Researcher: The target is the DUF3151 domain-containing protein from Corynebacterium, possibly just one domain of it: MEFKDMMAPPPVQLPDDPAAGKDLLNDDTALTHPDSPSVWAARARRELDGGDVLVAYAYARTGYHRSLDRLRANGWKGWGPVPYSHEPNRGVLESIAMLALTSQAIGDNAEYDRCRQMLSDADPAAAEKLL

The starting antibody Fv, numbered sequentially along its heavy (H:) and light (L:) chains, is: VH: EVQLVQSGAEVKKPGASVKVSCKASGYTSTSSRAYWVRQAPGQGLEWIGEIYPLSEVTNFNEKFKSRATLTVDTSTSTAYLELSSLRSEDTAVYYCARLKRNSYWGQGTLVTVSS VL: DIQMTQSPSSLSASVGDRVTITCKASQNVRFLVAWFQQKPGKAPKGLIRSTDILLSGVPSRFSGSGSGTDFTLTISSLQPEDFATYYCQQNWSFPKTFGQGTKVEIK

Here is the predicted structure of the unmutated complex.
Amino acid sequence: MEFKDMMAPPPVQLPDDPAAGKDLLNDDTALTHPDSPSVWAARARRELDGGDVLVAYAYARTGYHRSLDRLRANGWKGWGPVPYSHEPNRGVLESIAMLALTSQAIGDNAEYDRCRQMLSDADPAAAEKLL
Amino acid sequence: EVQLVQSGAEVKKPGASVKVSCKASGYTSTSSRAYWVRQAPGQGLEWIGEIYPLSEVTNFNEKFKSRATLTVDTSTSTAYLELSSLRSEDTAVYYCARLKRNSYWGQGTLVTVSS
Amino acid sequence: DIQMTQSPSSLSASVGDRVTITCKASQNVRFLVAWFQQKPGKAPKGLIRSTDILLSGVPSRFSGSGSGTDFTLTISSLQPEDFATYYCQQNWSFPKTFGQGTKVEIK
């Protein structure tokens, strides 16, 4: 790491998740708030728990993409802290974790390692909690 | 229909190892994880760990991590739990399980550890 | 480790009764609670996953509800074959801990 480590960006503080307060597993919530990382993380976790690893992976990939959209729209520069303690950030961290876990389930260990490192760079304690 | 058949009961001395097998018959998805649970006499259920067959990645209850090994032989559709350095507290029925739309459990394997 | 505390530890009920078993997690486990039935001398049988998803072949008199830390298994009309011990399990965090069990006895 170079100059940016010496001047780490401020912690990301996202606005509320688009589906905050909603039933994340209801299909209407997903249709109304497809930009919500929390929606896709919850659906991914449900399918992974149920053994449908390819469906879980697809949901996790969607949640991951929407997470990058939210991070970049809110000042994230590709690195720096994304604290799990800030509730609105949790859907993003959980989506990254779900991409890690579903990649592991389908045997993509390189993608697991990449996502684990990304999560740890964002919040090391969250990586331990969510993985 | 999927059936999980476990190896027979074992009697071991303290300090020995045991290897319990769990063979799946019928169609078995290679994407579905296998997990292991034990139950000491008169006690509740205790989760030991799990293995993803495709990646061979394992997750363990920390209590067992130093003594337990989980493996899968995909050519025989058989999962294995090996537990080393056995103590009397390891006396239990050991179950294997899989979940994919339905819950599949082996019949259990009694492991008795006594002097 | 996340502790799962079931209430009650045991109960006696008559055929036809509505039976409710609760499970309280020591930390937020989202929706990731499963319920199991175990009869004496038999392997556990899965009933419910992800709080409220009934597994295949499980009678519709079984249902689950809850979120976060408080979860409930309900048997709407107890049948003689429902005499068993019931366990909840959280699947949010390793180790995937079980509750201590609830023994349901038929009067």

Modeller: Every structure and binding outcome here is computed, and none comes from measurement.

Researcher: What does H:Y52F/L:R49E do?

Modeller: H:Tyr52 rests on target Ala105, while the framework residue L:Arg49 hydrogen-bonds to the target's Arg46 backbone and lies against Gly50. The modelled interface deteriorates sharply, leaving no reliable pose. The charge reversal may be unwelcome near target Glu47 and Asp49, but its effect cannot be separated from the loss of the tyrosine hydroxyl.

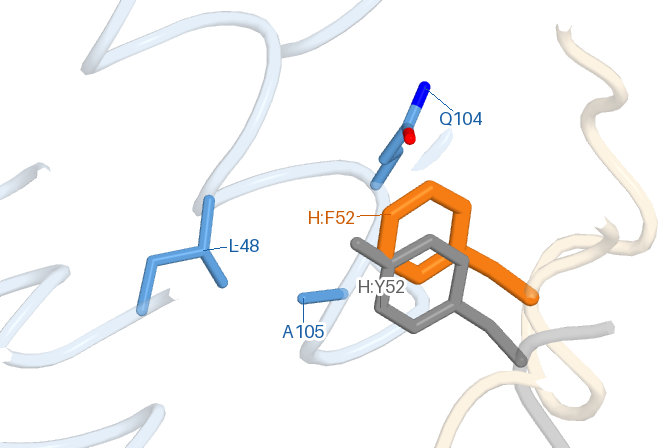
H:Y52F beside target Leu48, Gln104 and Ala105, with the old side chain gray, the new one orange and target residues blue. Throughout, dashed lines are the polar contacts of just the one model drawn; the text goes by what most predictions agree on, which may be fewer bonds.

Researcher: And H:R33Y/H:K100T/L:F31V?

Modeller: H:Arg33 hydrogen-bonds to the target's Leu48 backbone, H:Lys100 grazes Gly50 through Asp52, and L:Phe31 covers Leu25, Ala42, Arg45 and Arg46. This mutant comes out far behind in the prediction, with its placement uncertain. Valine probably cannot fill the ring's space, and two positive charges also disappear near an acidic loop.

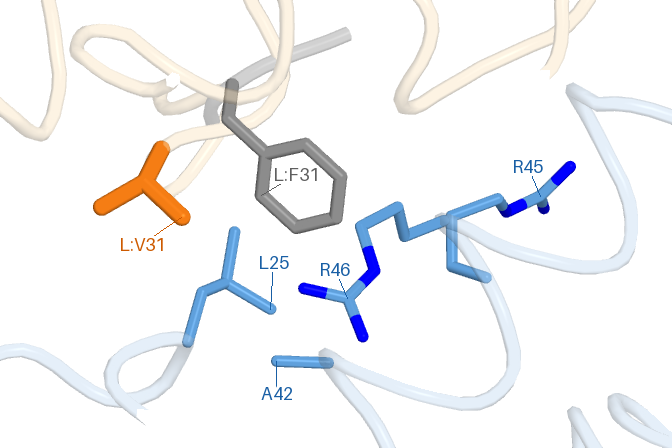
L:F31V with target Leu25, Ala42, Arg45 and Arg46.

Researcher: How does H:L54A/H:L99Q/H:S103A fare?

Modeller: H:Leu54 touches target Ile106, H:Leu99 touches Gly50, and H:Ser103 has no lasting contact. The modelled interface improves, and this becomes the working design. H:Ala54 and H:Gln99 keep the same partners, H:Ala103 stays clear, and L:Asn91 loses its backbone hydrogen bond to target Arg45. Neither leucine seems necessary, though the contacts do not explain the gain.

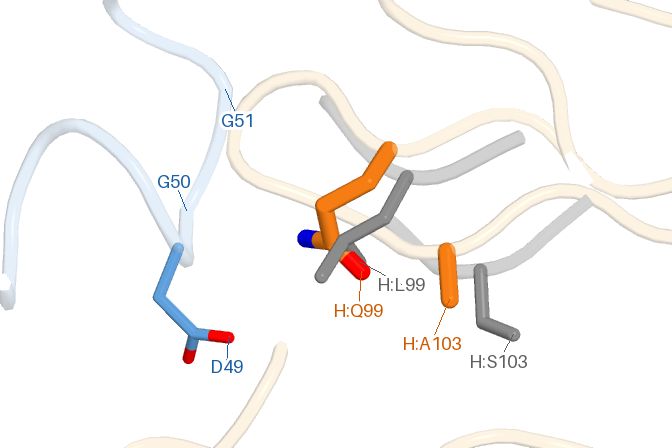
H:L99Q/H:S103A with target Asp49, Gly50 and Gly51.

Researcher: What about H:V57Y/L:S50K?

Modeller: H:Val57 sits against target Gln104, and L:Ser50 touches Arg46 while hydrogen-bonding to Asp49. By the score the mutant is far inferior, and it has no dependable pose. Both replacements are bigger, so crowding is plausible, and the lysine would bring positive charge close to target Arg46.

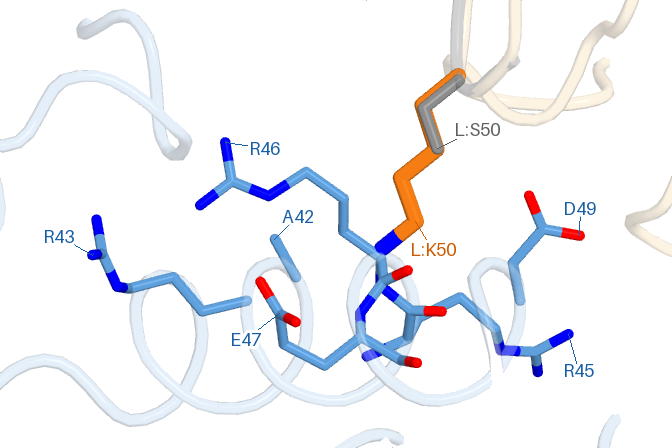
L:S50K laid onto the working design's pose, near target Arg45, Arg46, Glu47 and Asp49.

Researcher: What happens with H:Y52S/L:F31L?

Modeller: H:Tyr52 now contacts target Leu48 and Ala105, and L:Phe31 still spans Leu25, Ala42, Arg45 and Arg46. The mutant falls well behind in the prediction and cannot be placed with confidence. Two aromatic rings go at once, probably taking with them broad surfaces that serine and leucine cannot replace.

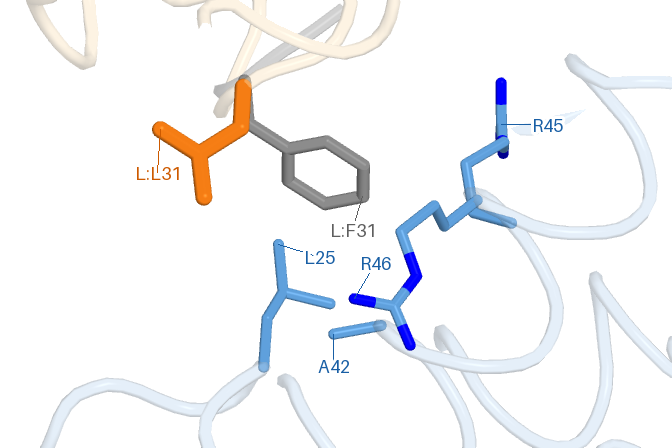
L:F31L superimposed on the working design's pose, with target Leu25, Ala42, Arg45 and Arg46.

Researcher: Take H:R33Y/L:R30N/L:L32H.

Modeller: H:Arg33 now donates a hydrogen bond to the target's Asp49 backbone, L:Arg30 brushes Tyr84 and Glu94, and L:Leu32 lies on Arg45 and Asp49. The modelled interface deteriorates severely, and no convincing pose emerges. Both mutants carrying H:R33Y fare this way, suggesting that a rigid ring reaches the backbone less well than a flexible donor, though each carries other mutations too.

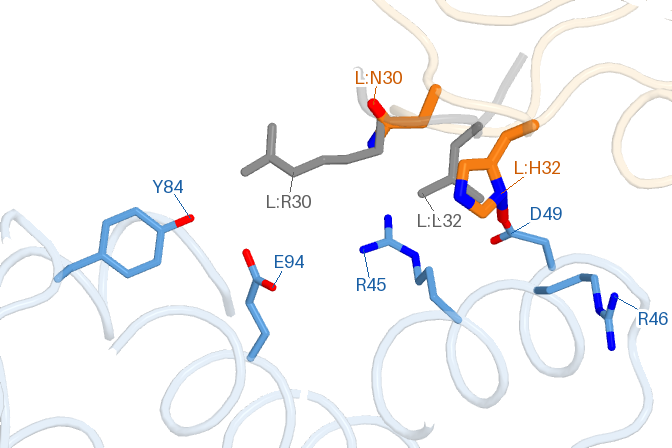
L:L32H/L:R30N with target Arg45, Asp49, Tyr84 and Glu94.

Researcher: Where does H:S55D/L:R49L land?

Modeller: H:Ser55 touches target Gln104 and hydrogen-bonds to its backbone, while L:Arg49 bonds to the Arg46 backbone and contacts Gly50. The mutant is markedly inferior by the score, without a trustworthy pose. Neither new side chain normally donates hydrogen bonds. Aspartate may also be repelled by the exposed carbonyl oxygens at the end of the target helix.

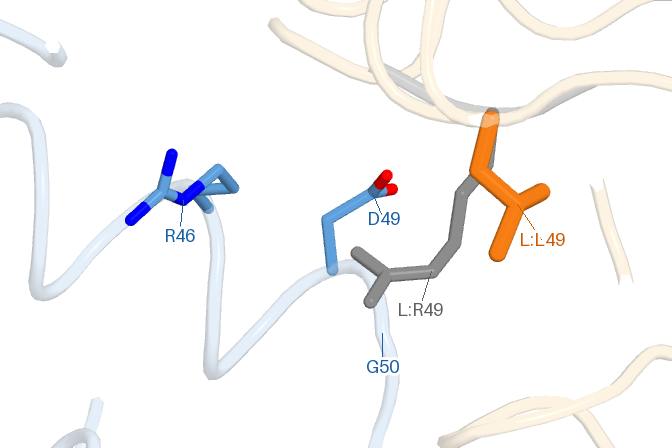
L:R49L overlaid on the working design's pose, beside target Arg46, Asp49 and Gly50.

Researcher: And H:R33K/L:R30E/L:N91S?

Modeller: H:Arg33 bonds to the target's Asp49 backbone. L:Arg30 only skims Tyr84 and Glu94, as L:Asn91 does Arg45 and Asp49. This mutant comes out ahead in the prediction and takes over as the working design.

H:Lys33 keeps the backbone bond and adds contact with target Gly51, L:Ser91 hydrogen-bonds to Asp49, and L:Glu30 has no steady partner. Elsewhere, H:Tyr52 gains target Val53, H:Ser55 gains a bond to the Ala105 backbone, and H:Lys100 settles against Asp52. L:Arg49 lets go of target Arg46 and Gly50, and L:Ser50 loses its bond to Asp49. The smaller side chains may let the heavy chain seat more closely, but no single mutation can take the credit.

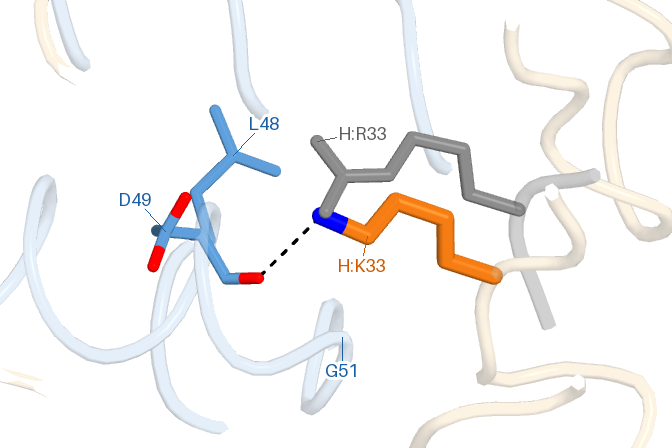
H:R33K with target Leu48, Asp49 and Gly51.

Researcher: What does H:S55T/H:V57L/H:K100Y change?

Modeller: H:Ser55 bonds to the backbone of target Gln104 and Ala105, H:Val57 touches Gln104, and H:Lys100 lies along Gly51 and Asp52. The modelled interface deteriorates greatly. H:Thr55 rests on target Ile106 and Gly107 without either hydrogen bond. H:Leu57 keeps Gln104, H:Tyr100 keeps only Asp52, and H:Lys33 loses Gly51. Threonine's extra methyl may turn the hydroxyl away from the backbone, and losing the lysine's charge beside Asp52 could add to the cost.

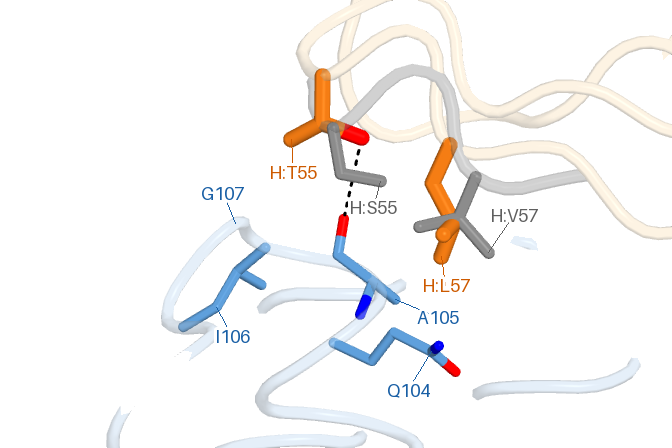
H:S55T/H:V57L with target Gln104, Ala105, Ile106 and Gly107.

Researcher: How about H:T30A/H:R101G/L:S91N?

Modeller: H:Thr30 makes no consistent contact. H:Arg101 lies against target Asp52, forms a salt bridge with it, and bonds backbone to backbone with Gly50. L:Ser91 hydrogen-bonds to Asp49. The mutant is inferior by the score. H:Gly101 keeps the backbone bond but loses Asp52, L:Asn91 merely touches Asp49, and H:Ala30 stays clear. L:Arg49 recovers its contacts with target Arg46 and Gly50, which apparently do not make up for weaker pairing with the two aspartates.

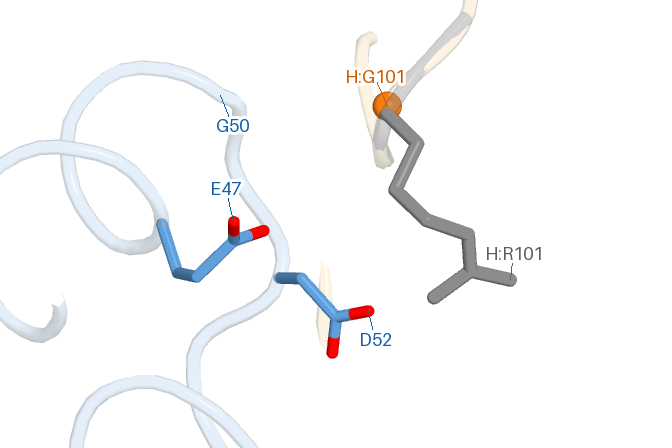
H:R101G with target Glu47, Gly50 and Asp52.

Researcher: What comes of H:S32M/L:S50Y?

Modeller: H:Ser32 lightly touches target Gly51 and Val53, and L:Ser50 sits against Arg46. The prediction puts this mutant far behind, with its pose unresolved. Either larger side chain could cause crowding. Lysine and tyrosine in place of L:Ser50 both accompany big losses, hinting at a tight space, although neither appears alone.

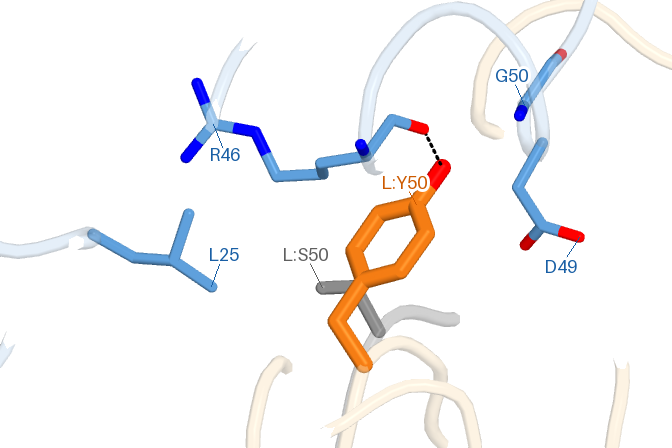
L:S50Y with target Leu25, Arg46, Asp49 and Gly50.

Researcher: And H:T28I/H:E56G?

Modeller: Neither H:Thr28 nor H:Glu56 has a stable contact with the target. The modelled interface deteriorates. The replacements make no steady contact either, while L:Leu32 loses target Arg45. An indirect effect on loop shape is possible, but the contacts give no clear explanation.

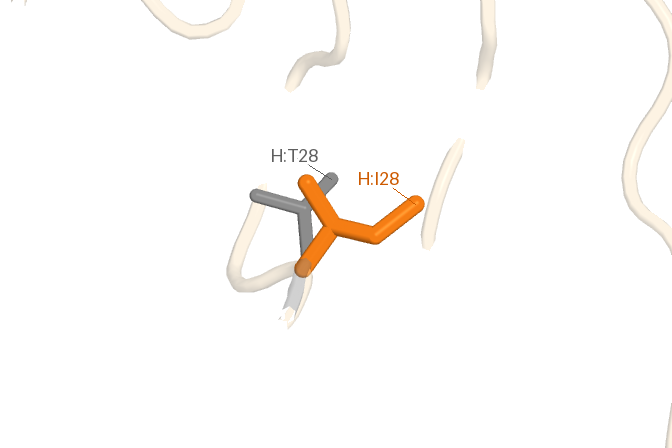
H:T28I, with no target residue close enough to be drawn.

Researcher: What about H:Y52F/H:E56G?

Modeller: H:Tyr52 lies on target Leu48, Val53 and Ala105, and H:Glu56 has no steady partner. The mutant is superior by the score and becomes the working design. H:Phe52 keeps all three contacts, and H:Gly56 still makes none. A ring without a hydroxyl plausibly suits this nonpolar patch. Yet each mutation also appears in a mutant that falls behind, so their value may depend on context, and those earlier losses may owe more to L:R49E and H:T28I.

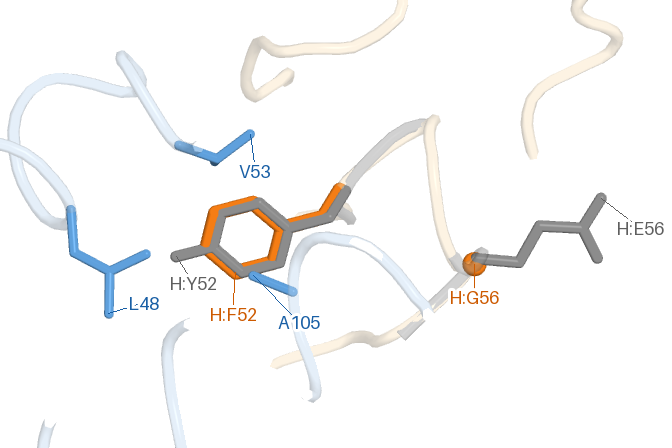
H:Y52F/H:E56G with target Leu48, Val53 and Ala105.

Researcher: How does H:A54G/L:L32R/L:I53L do?

Modeller: H:Ala54 touches target Ile106, L:Leu32 contacts Arg45 and Asp49, and L:Ile53 rests on Arg46. The mutant comes out a long way behind in the prediction, with no credible placement. Glycine removes the methyl facing Ile106, arginine brings like charge toward Arg45, and leucine changes the shape against Arg46. Any of these could contribute.

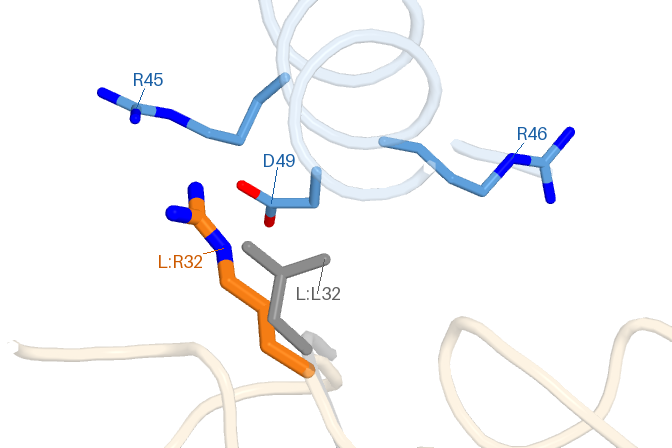
L:L32R with target Arg45, Arg46 and Asp49.

Researcher: Which design is best overall?

Modeller: The one carrying H:R33K/H:Y52F/H:L54A/H:E56G/H:L99Q/H:S103A/L:R30E/L:N91S. It is far superior to the start by the score, and its interface is confidently predicted. Its sequence is: VH: EVQLVQSGAEVKKPGASVKVSCKASGYTSTSSKAYWVRQAPGQGLEWIGEIFPASGVTNFNEKFKSRATLTVDTSTSTAYLELSSLRSEDTAVYYCARQKRNAYWGQGTLVTVSS VL: DIQMTQSPSSLSASVGDRVTITCKASQNVEFLVAWFQQKPGKAPKGLIRSTDILLSGVPSRFSGSGSGTDFTLTISSLQPEDFATYYCQQSWSFPKTFGQGTKVEIK

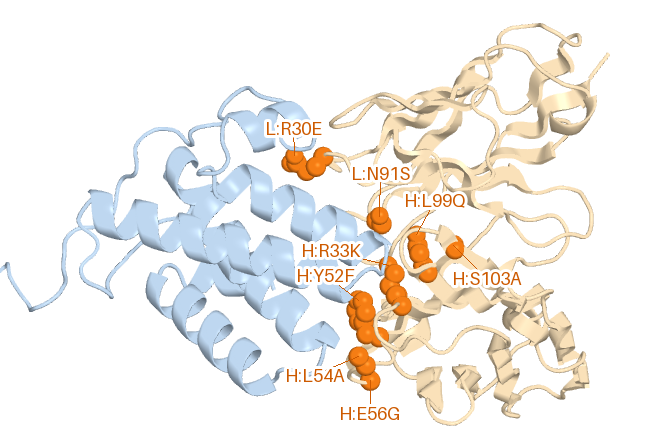
The whole final complex, with the target pale blue, the binder pale orange and side chains that differ from the start as orange spheres.

Researcher: What does this target want from a binder?

Modeller: The predictions favor hydrogen-bond donors and positive charges around its acidic helix end and loop. L:Ser91 and L:Lys96 engage target Asp49, H:Lys33 bonds to its backbone, and H:Lys100 and H:Arg101 lie against Asp52. L:Arg49 forms a salt bridge with Glu47, despite the like charge of nearby Arg46.

On either side they favor nonpolar contact: an aromatic H:Phe52 on target Leu48, Val53 and Ala105, another at L:Phe31 on Leu25, Ala42 and Arg46, and L:Leu32, L:Trp92 and L:Ile53 against Arg45 or Arg46. Small residues suit the end of the other target helix, with H:Ala54 on Ile106 and H:Ser55 bonding to the Gln104 and Ala105 backbone.

They argue against shrinking H:Phe52 or L:Phe31, enlarging L:Ser50, H:Ser55 or H:Val57, replacing L:Leu32 with a polar residue, and removing the positive charges near the acidic loop. Because the mutations come in groups, each of these preferences remains an inference.